# Mutating a minibinder against UPF0340 protein SN16_07195

The target is UPF0340 protein SN16_07195, from Staphylococcaceae.

Target sequence: MNEEFARLKNDLDVLIEQLEASDFFKEGEDLLIGCSTSEVMGHHIGKESSMEVAELIFDAFHQAAERNRLNIMFQGCEHINRAVTMEYDVARAHKYPPVSVVPHRSAGGSLSEYAYHHLSRPVVVEHAAADRGVDIGQTLIGMHLHHVAVPFRVEQKTVGKANVTLAYSRPKLIGGPRANY

Starting binder sequence: GEEEKREYLEKLRELYKKAVEKVVDENGKPNLDAWYKYSNKMVYLYKEVGGLEEAHEIADKIKEKFRKKDLSVEEAKEFLKEVAKKIKEKIEQ

Backbone model:
Amino acid sequence: MNEEFARLKNDLDVLIEQLEASDFFKEGEDLLIGCSTSEVMGHHIGKESSMEVAELIFDAFHQAAERNRLNIMFQGCEHINRAVTMEYDVARAHKYPPVSVVPHRSAGGSLSEYAYHHLSRPVVVEHAAADRGVDIGQTLIGMHLHHVAVPFRVEQKTVGKANVTLAYSRPKLIGGPRANY
Amino acid sequence: GEEEKREYLEKLRELYKKAVEKVVDENGKPNLDAWYKYSNKMVYLYKEVGGLEEAHEIADKIKEKFRKKDLSVEEAKEFLKEVAKKIKEKIEQ
Repeated sequence: MNEEFARLKNDLDVLIEQLEASDFFKEGEDLLIGCSTSEVMGHHIGKESSMEVAELIFDAFHQAAERNRLNIMFQGCEHINRAVTMEYDVARAHKYPPVSVVPHRSAGGSLSEYAYHHLSRPVVVEHAAADRGVDIGQTLIGMHLHHVAVPFRVEQKTVGKANVTLAYSRPKLIGGPRANY
Repeated sequence: GEEEKREYLEKLRELYKKAVEKVVDENGKPNLDAWYKYSNKMVYLYKEVGGLEEAHEIADKIKEKFRKKDLSVEEAKEFLKEVAKKIKEKIEQ
């Protein structure tokens, strides 16, 4: 188990290094993380392993977000309608009304549960419109990305067994040379 | 009760020991990522034992110090020691 976690940590470190070396992280922007710990480790992962994976992922992105002055957000699983956990001040700045839910590993996902307990002033909101997204394990983070979401690519394509997809948001293209009415 | 206090004191001792171990890298220099990680885990423990406002104040200091990136090994360890002492006092009151 420690050897597997060392490989996961290396995958995360390489991914974050590539993101930091690119234009992906921009100061002041919102970063949404979606992660399926079962996809990272395989579908029959035990409760303690699920939370240990959540801890690794939270620590990596929490540190990266602070280094790059980002507003970090964590998507919950479908059992809480993929509601998003973030710091109170982030929700307030966007005027996102908090809701009365506490993510649980069985009904919010392990990453959201871990984040809720380890953020300073956690809140959960129903919907967010983030500027950047990291999706580890095909969690459909696109529903919380500011329209229009555009794929972003780096060399590191996985974290453990989970595929990584990345996206940034750009303004809509209205009335340009490709527009036909 | 007393059993709950013993459990929290053990959590604090284990967390503090690990934090102090990890904040020095292989070259004897400060590991600021580890310091940030473990300092925030101590903030969470502080909240658990009822020190919500104190935890928020410490969390703000953690962010400030992490952004400055000029924390020595000695300063990192002293910060952890001071936070651990405050948490212990909260547990025991």

All structures and binding effects here are computed predictions, not experimental findings.

## The contacts at target Asp59 and Ser120

Q: In the first round, what consequence does K37F, in the binder's helix 2, have for binding?

A: Binding is predicted to weaken, so the starting design remains the current lead. Binder Lys37 rests against target Asp59 and forms a salt bridge with it. Phenylalanine removes that charge and puts a rigid ring beside an acidic residue, probably a poor exchange. The variant has no reliably modelled complex.

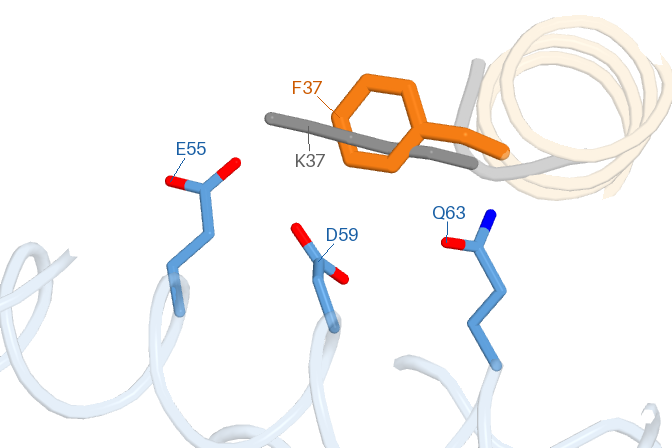
K37F near target Glu55, Asp59 and Gln63, with the old side chain gray, the new one orange and target residues blue. Each close-up shows one of several predicted models, with close polar atoms joined by dashes; the text goes by what most predictions agree on, which may be fewer bonds.

Q: How does K37I, at the same position, compare with the current lead?

A: It is predicted to outperform the lead and replaces it. Binder Ile37 gives up the salt bridge but lies against both Asp59 and Gln63 of the target, while binder Asp33 loses a backbone hydrogen bond to Gln63. The charge is evidently dispensable, and a compact, branched side chain seems to fit this helical surface better than a ring.

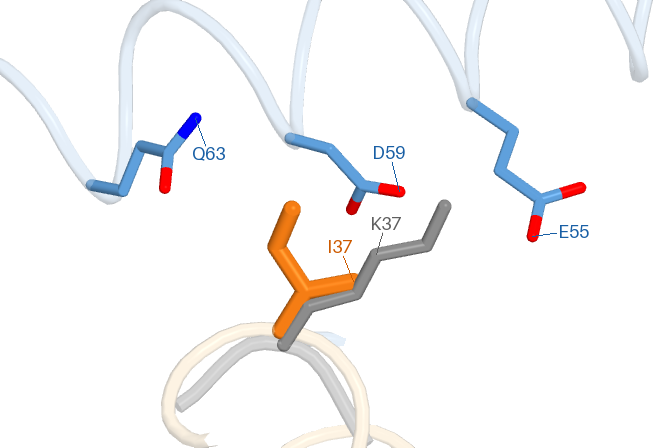
K37I with target Glu55, Asp59 and Gln63.

Q: Gain, loss or no change from H56F, in the binder's helix 3?

A: A predicted loss, and the mutation is dropped. Binder His56 hydrogen-bonds to the backbone of target Ser120 and leans on Arg121. Phenylalanine keeps the Arg121 contact, but its ring has no nitrogen to make the hydrogen bond, which likely accounts for the loss.

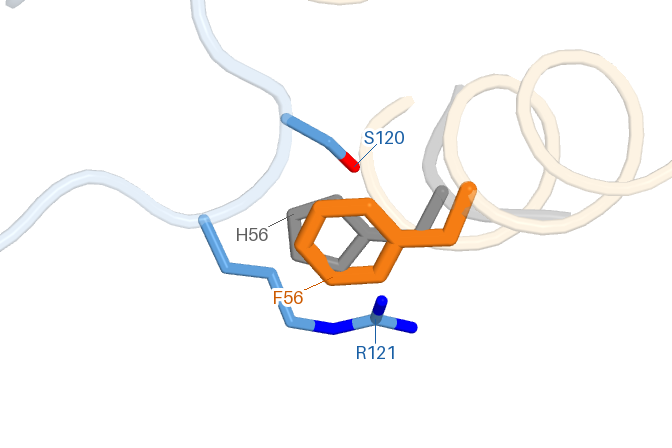
H56F beside target Ser120 and Arg121.

Q: How is the thermodynamic favourability of binding affected by I37Y?

A: It is predicted to fall sharply, so Ile37 stays. The binder's isoleucine fits against target Asp59 and Gln63, whereas the tyrosine variant cannot be placed with confidence. Together with the phenylalanine result, this suggests that the site suits an aromatic ring poorly, even one bearing a hydroxyl.

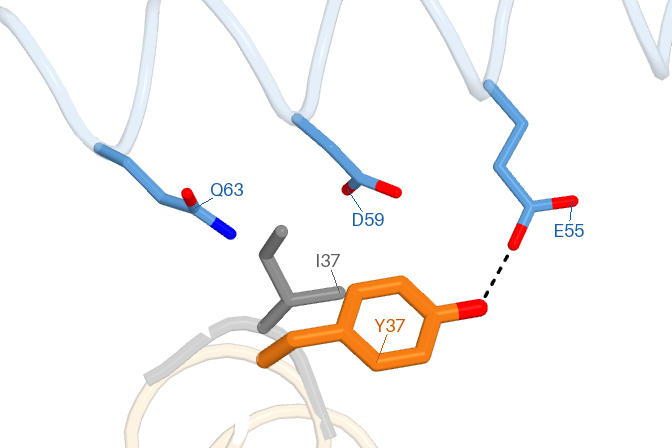
I37Y with target Glu55, Asp59 and Gln63.

## Around target Arg67 and the Leu119 loop

Q: Is the variant combining Y36I and Y44M in helix 2 with F66V in helix 3 worse at binding than the current lead?

A: No, it is predicted to be better, and all three mutations are carried forward. Binder Tyr36 contacts target His62, Gln63 and Glu66; Ile36 shifts to Gln63, Glu66 and Arg67. Binder Tyr44 lies on target His117 and His118, while Met44 lies on His118 and Leu119. Binder Val66 only grazes target Glu66 and Arg67, which Phe66 pressed against.

Elsewhere, binder Leu32 and Asp33 gain packing with target Arg67, and binder Asn40 with target His62. Target Glu66 loses its packing with binder Lys63 and its salt bridge with binder Arg67. Removing three bulky rings may let helix 2 settle more snugly, but no single mutation can be credited.

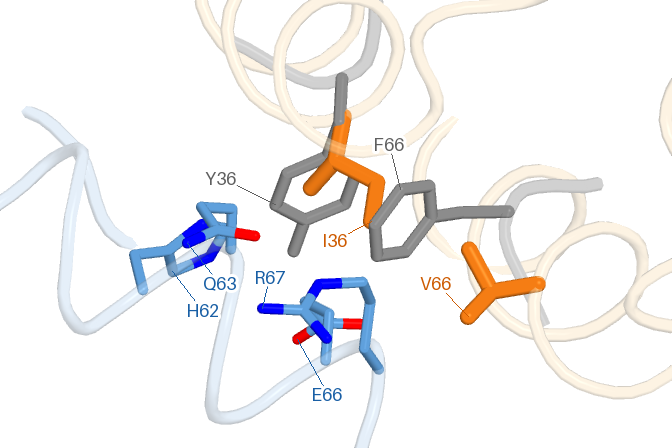
Y36I and F66V with target His62, Gln63, Glu66 and Arg67.

Q: What does K47L, in helix 2, do to binding?

A: Binding is predicted to become much weaker, and Lys47 is retained. This binder lysine hydrogen-bonds to the backbone of target Leu119 and Ser120. Exposed loop carbonyls are natural partners for its amino group, and leucine has nothing to donate to them. No dependable binding geometry emerges for the variant, suggesting that lysine anchors this end of the helix.

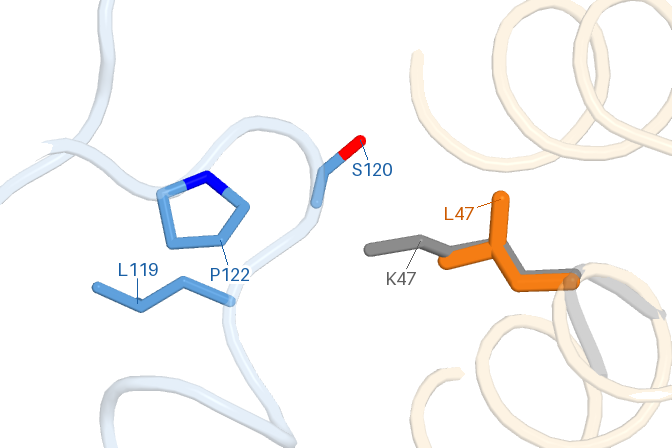
K47L, laid onto the earlier design's pose, near target Leu119, Ser120 and Pro122.

Q: How does H56N measure up against the current lead?

A: It is predicted to underperform by a wide margin and is discarded. Binder His56 bonds to the target's Ser120 backbone and rests on Arg121, but asparagine hardly reaches either. Phenylalanine offers a ring without polarity and asparagine polarity without a ring, so histidine probably suits the site by supplying both.

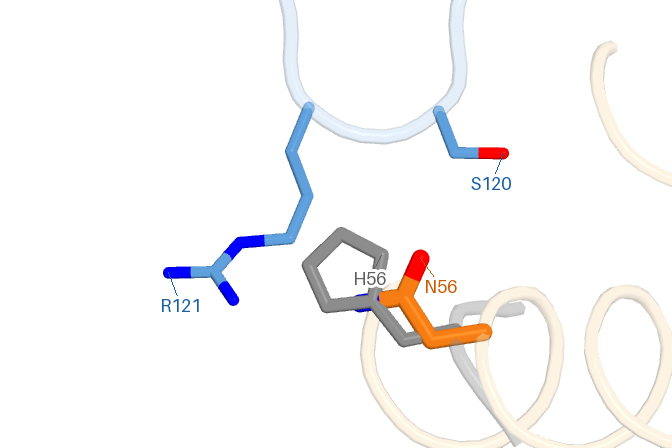
H56N beside target Ser120 and Arg121.

Q: Is L32F, in helix 2, a gain, a loss or neither?

A: A large predicted loss, leaving the lead unchanged. Binder Leu32 sits against target Arg67, whose long side chain offers some nonpolar surface. Phenylalanine can stack on arginine in principle, but here it keeps no lasting contact with the target. Its flat ring may be unable to take up leucine's position.

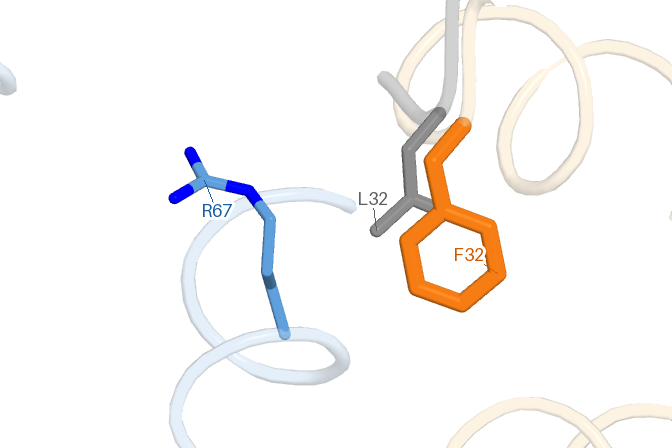
L32F near target Arg67.

## Helix 3 and the contacts at target Gln63

Q: How does K65L, in helix 3, affect the favourability of binding?

A: Predicted favourability goes up, and this variant becomes the current lead. Neither lysine nor leucine at binder position 65 makes a persistent contact with the target, so the contacts do not explain the gain. Leucine favors helices and might steady the binder's own fold, though that is conjecture.

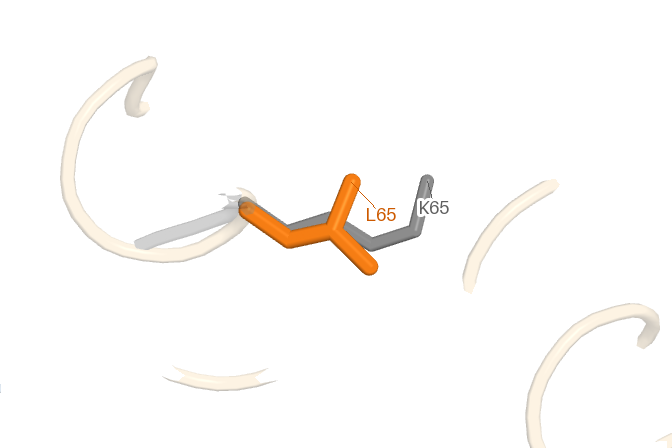
K65L, with no target residue close enough to be drawn.

Q: Does combining I36V and I37T in helix 2 with K63Y in helix 3 make a worse binder than the current lead?

A: Yes, it is predicted to be far worse, and none of the three is kept. In the lead, binder Ile36 and Ile37 together cover target Asp59, Gln63, Glu66 and Arg67, and binder Lys63 now forms a salt bridge with Glu66. The mutations shrink both isoleucines, make one site polar and remove the lysine's charge. The resulting complex is too uncertain to interpret, and any of these changes could be responsible.

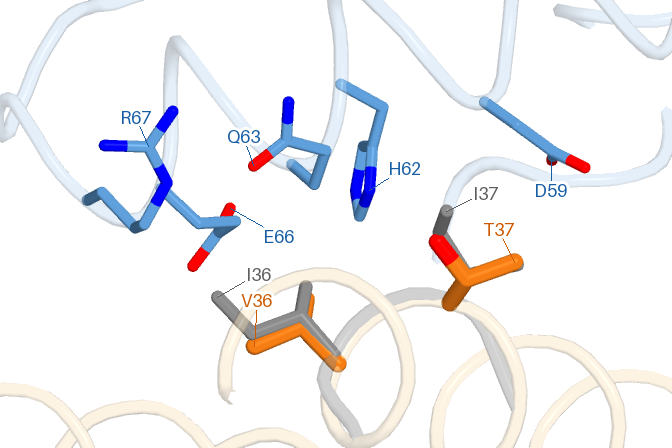
I36V and I37T, laid onto the earlier design's pose, with target Asp59, His62, Gln63, Glu66 and Arg67.

Q: What consequence does D33S, in helix 2, have for binding?

A: Binding is predicted to strengthen, and Ser33 joins the lead. Binder Asp33 lies against target Gln63 and Arg67, forming a salt bridge with the arginine. Serine hydrogen-bonds to both and still nestles against Gln63. A small hydroxyl may suit this close approach better than a carboxylate, which is costlier to strip of water.

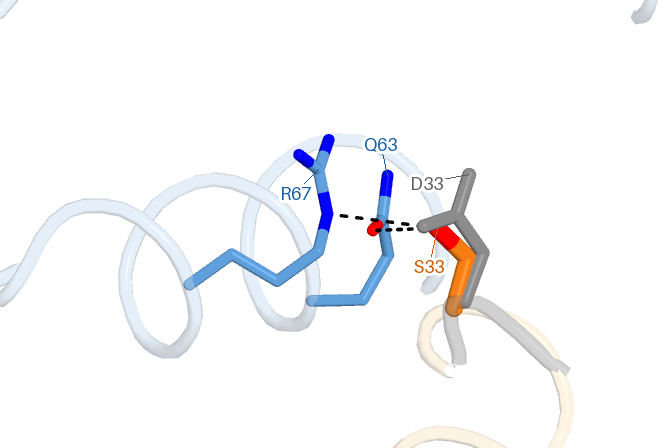
D33S with target Gln63 and Arg67.

## The target's loops and its Asp59–Arg67 helix

Q: How does M44F in helix 2, together with D60G and R67K in helix 3, compare with the current lead?

A: The combination is predicted to underperform and is set aside. Binder Met44 contacts target His118 and Leu119, whereas Phe44 moves to His117 and His118, as the original tyrosine did. Binder Gly60 loses the salt bridge that Asp60 makes with target Arg121, and binder Lys67 only brushes target Arg69, on which Arg67 rests. Binder His56 also switches its hydrogen bond from the backbone of target Ser120 to the side chain. The lost ion pair and glycine's tendency to loosen helices are plausible causes, but the effects cannot be separated.

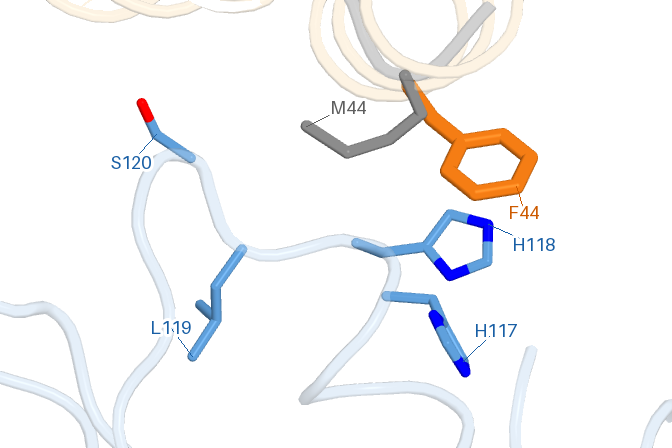
M44F with target His117, His118, Leu119 and Ser120.

Q: Gain, loss or no change from I36R, in helix 2?

A: A large predicted loss, so Ile36 remains. This binder residue fits against target Gln63, Glu66 and Arg67. Arginine might seem a partner for Glu66, yet the variant finds no convincing placement. Its length and its charge, close to target Arg67, may both count against it.

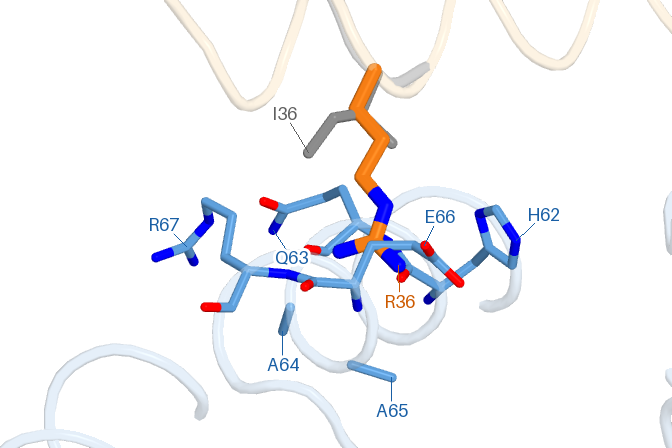
I36R, laid onto the earlier design's pose, with target residues His62 through Arg67.

Q: What happens to the favourability of binding with R67D, in helix 3?

A: It is predicted to drop steeply, and the lead stands. Binder Arg67 lies against target Arg69 despite their shared positive charge. Aspartate would seem to turn repulsion into attraction, but the modelled complex becomes unreliable. The short side chain may forfeit the packing between the arginines, and it adds negative charge in the region of target Glu66.

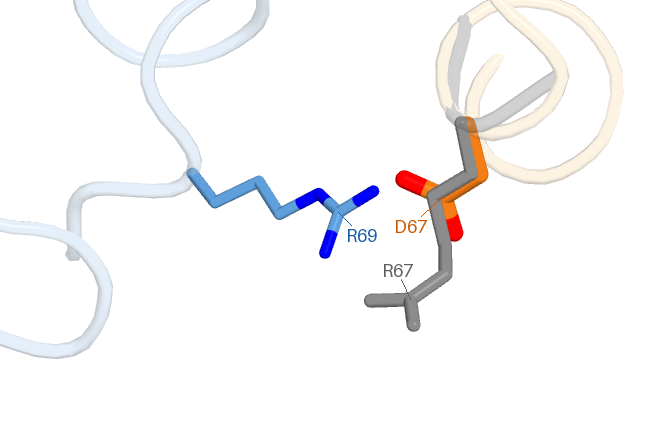
R67D, laid onto the earlier design's pose, near target Arg69.

Q: Is the I37H variant worse at binding the target than the current lead?

A: Yes, it is predicted to be much worse and is not adopted. Binder Ile37 rests on target Asp59 and Gln63. Histidine could in principle hydrogen-bond to either, but no trustworthy arrangement results. Like phenylalanine and tyrosine, it brings a flat ring, which points to shape as the likely difficulty.

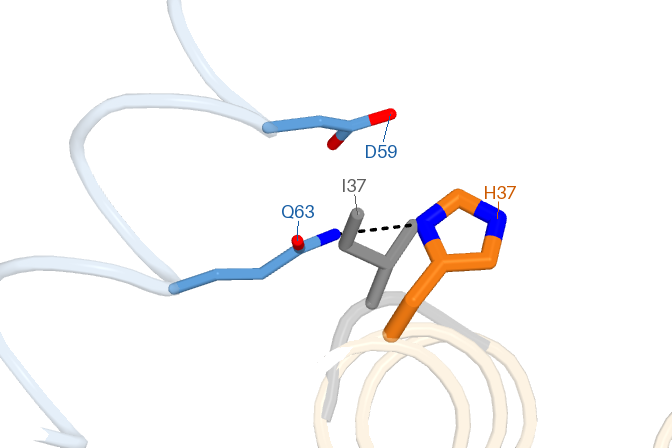
I37H with target Asp59 and Gln63.

## What this target wants from a binder

The best design carries D33S, Y36I, K37I, Y44M, K65L and F66V. It is predicted to bind far better than the starting design, with a confidently modelled interface.

Final binder sequence: GEEEKREYLEKLRELYKKAVEKVVDENGKPNLSAWIIYSNKMVMLYKEVGGLEEAHEIADKIKELVRKKDLSVEEAKEFLKEVAKKIKEKIEQ

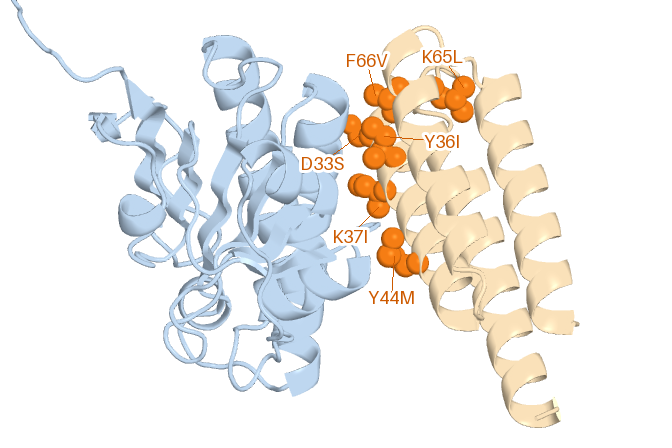
The final complex, with the target pale blue, the binder pale orange and side chains that differ from the start as orange spheres.

The binder's helix 2 carries much of the interface. Against the target helix spanning Asp59 to Arg67, the predictions favor compact aliphatic side chains at binder positions 32, 36 and 37, with a small hydrogen-bonding serine at 33. Ile36, Met44 and Val66 are favored as a set, and Leu65 helps without a steady target contact.

At the target's Leu119–Arg121 loop, the predictions favor hydrogen bonds to the backbone from binder Lys47 and His56, the latter also resting on Arg121. Salt bridges complete the modelled interface: binder Lys41 with target Glu55 and Asp59, binder Asp60 with target Arg121, and binder Lys63 with target Glu66. None of these three binder residues is tested alone.

The predictions disfavor aromatic rings at binder positions 32 and 37, arginine at 36, leucine at 47, phenylalanine or asparagine at 56, and aspartate at 67. Charge pairing alone is a poor guide here: the favored mutations at 33 and 37 each give up a salt bridge, while the favored arginine at 67 sits beside a like charge.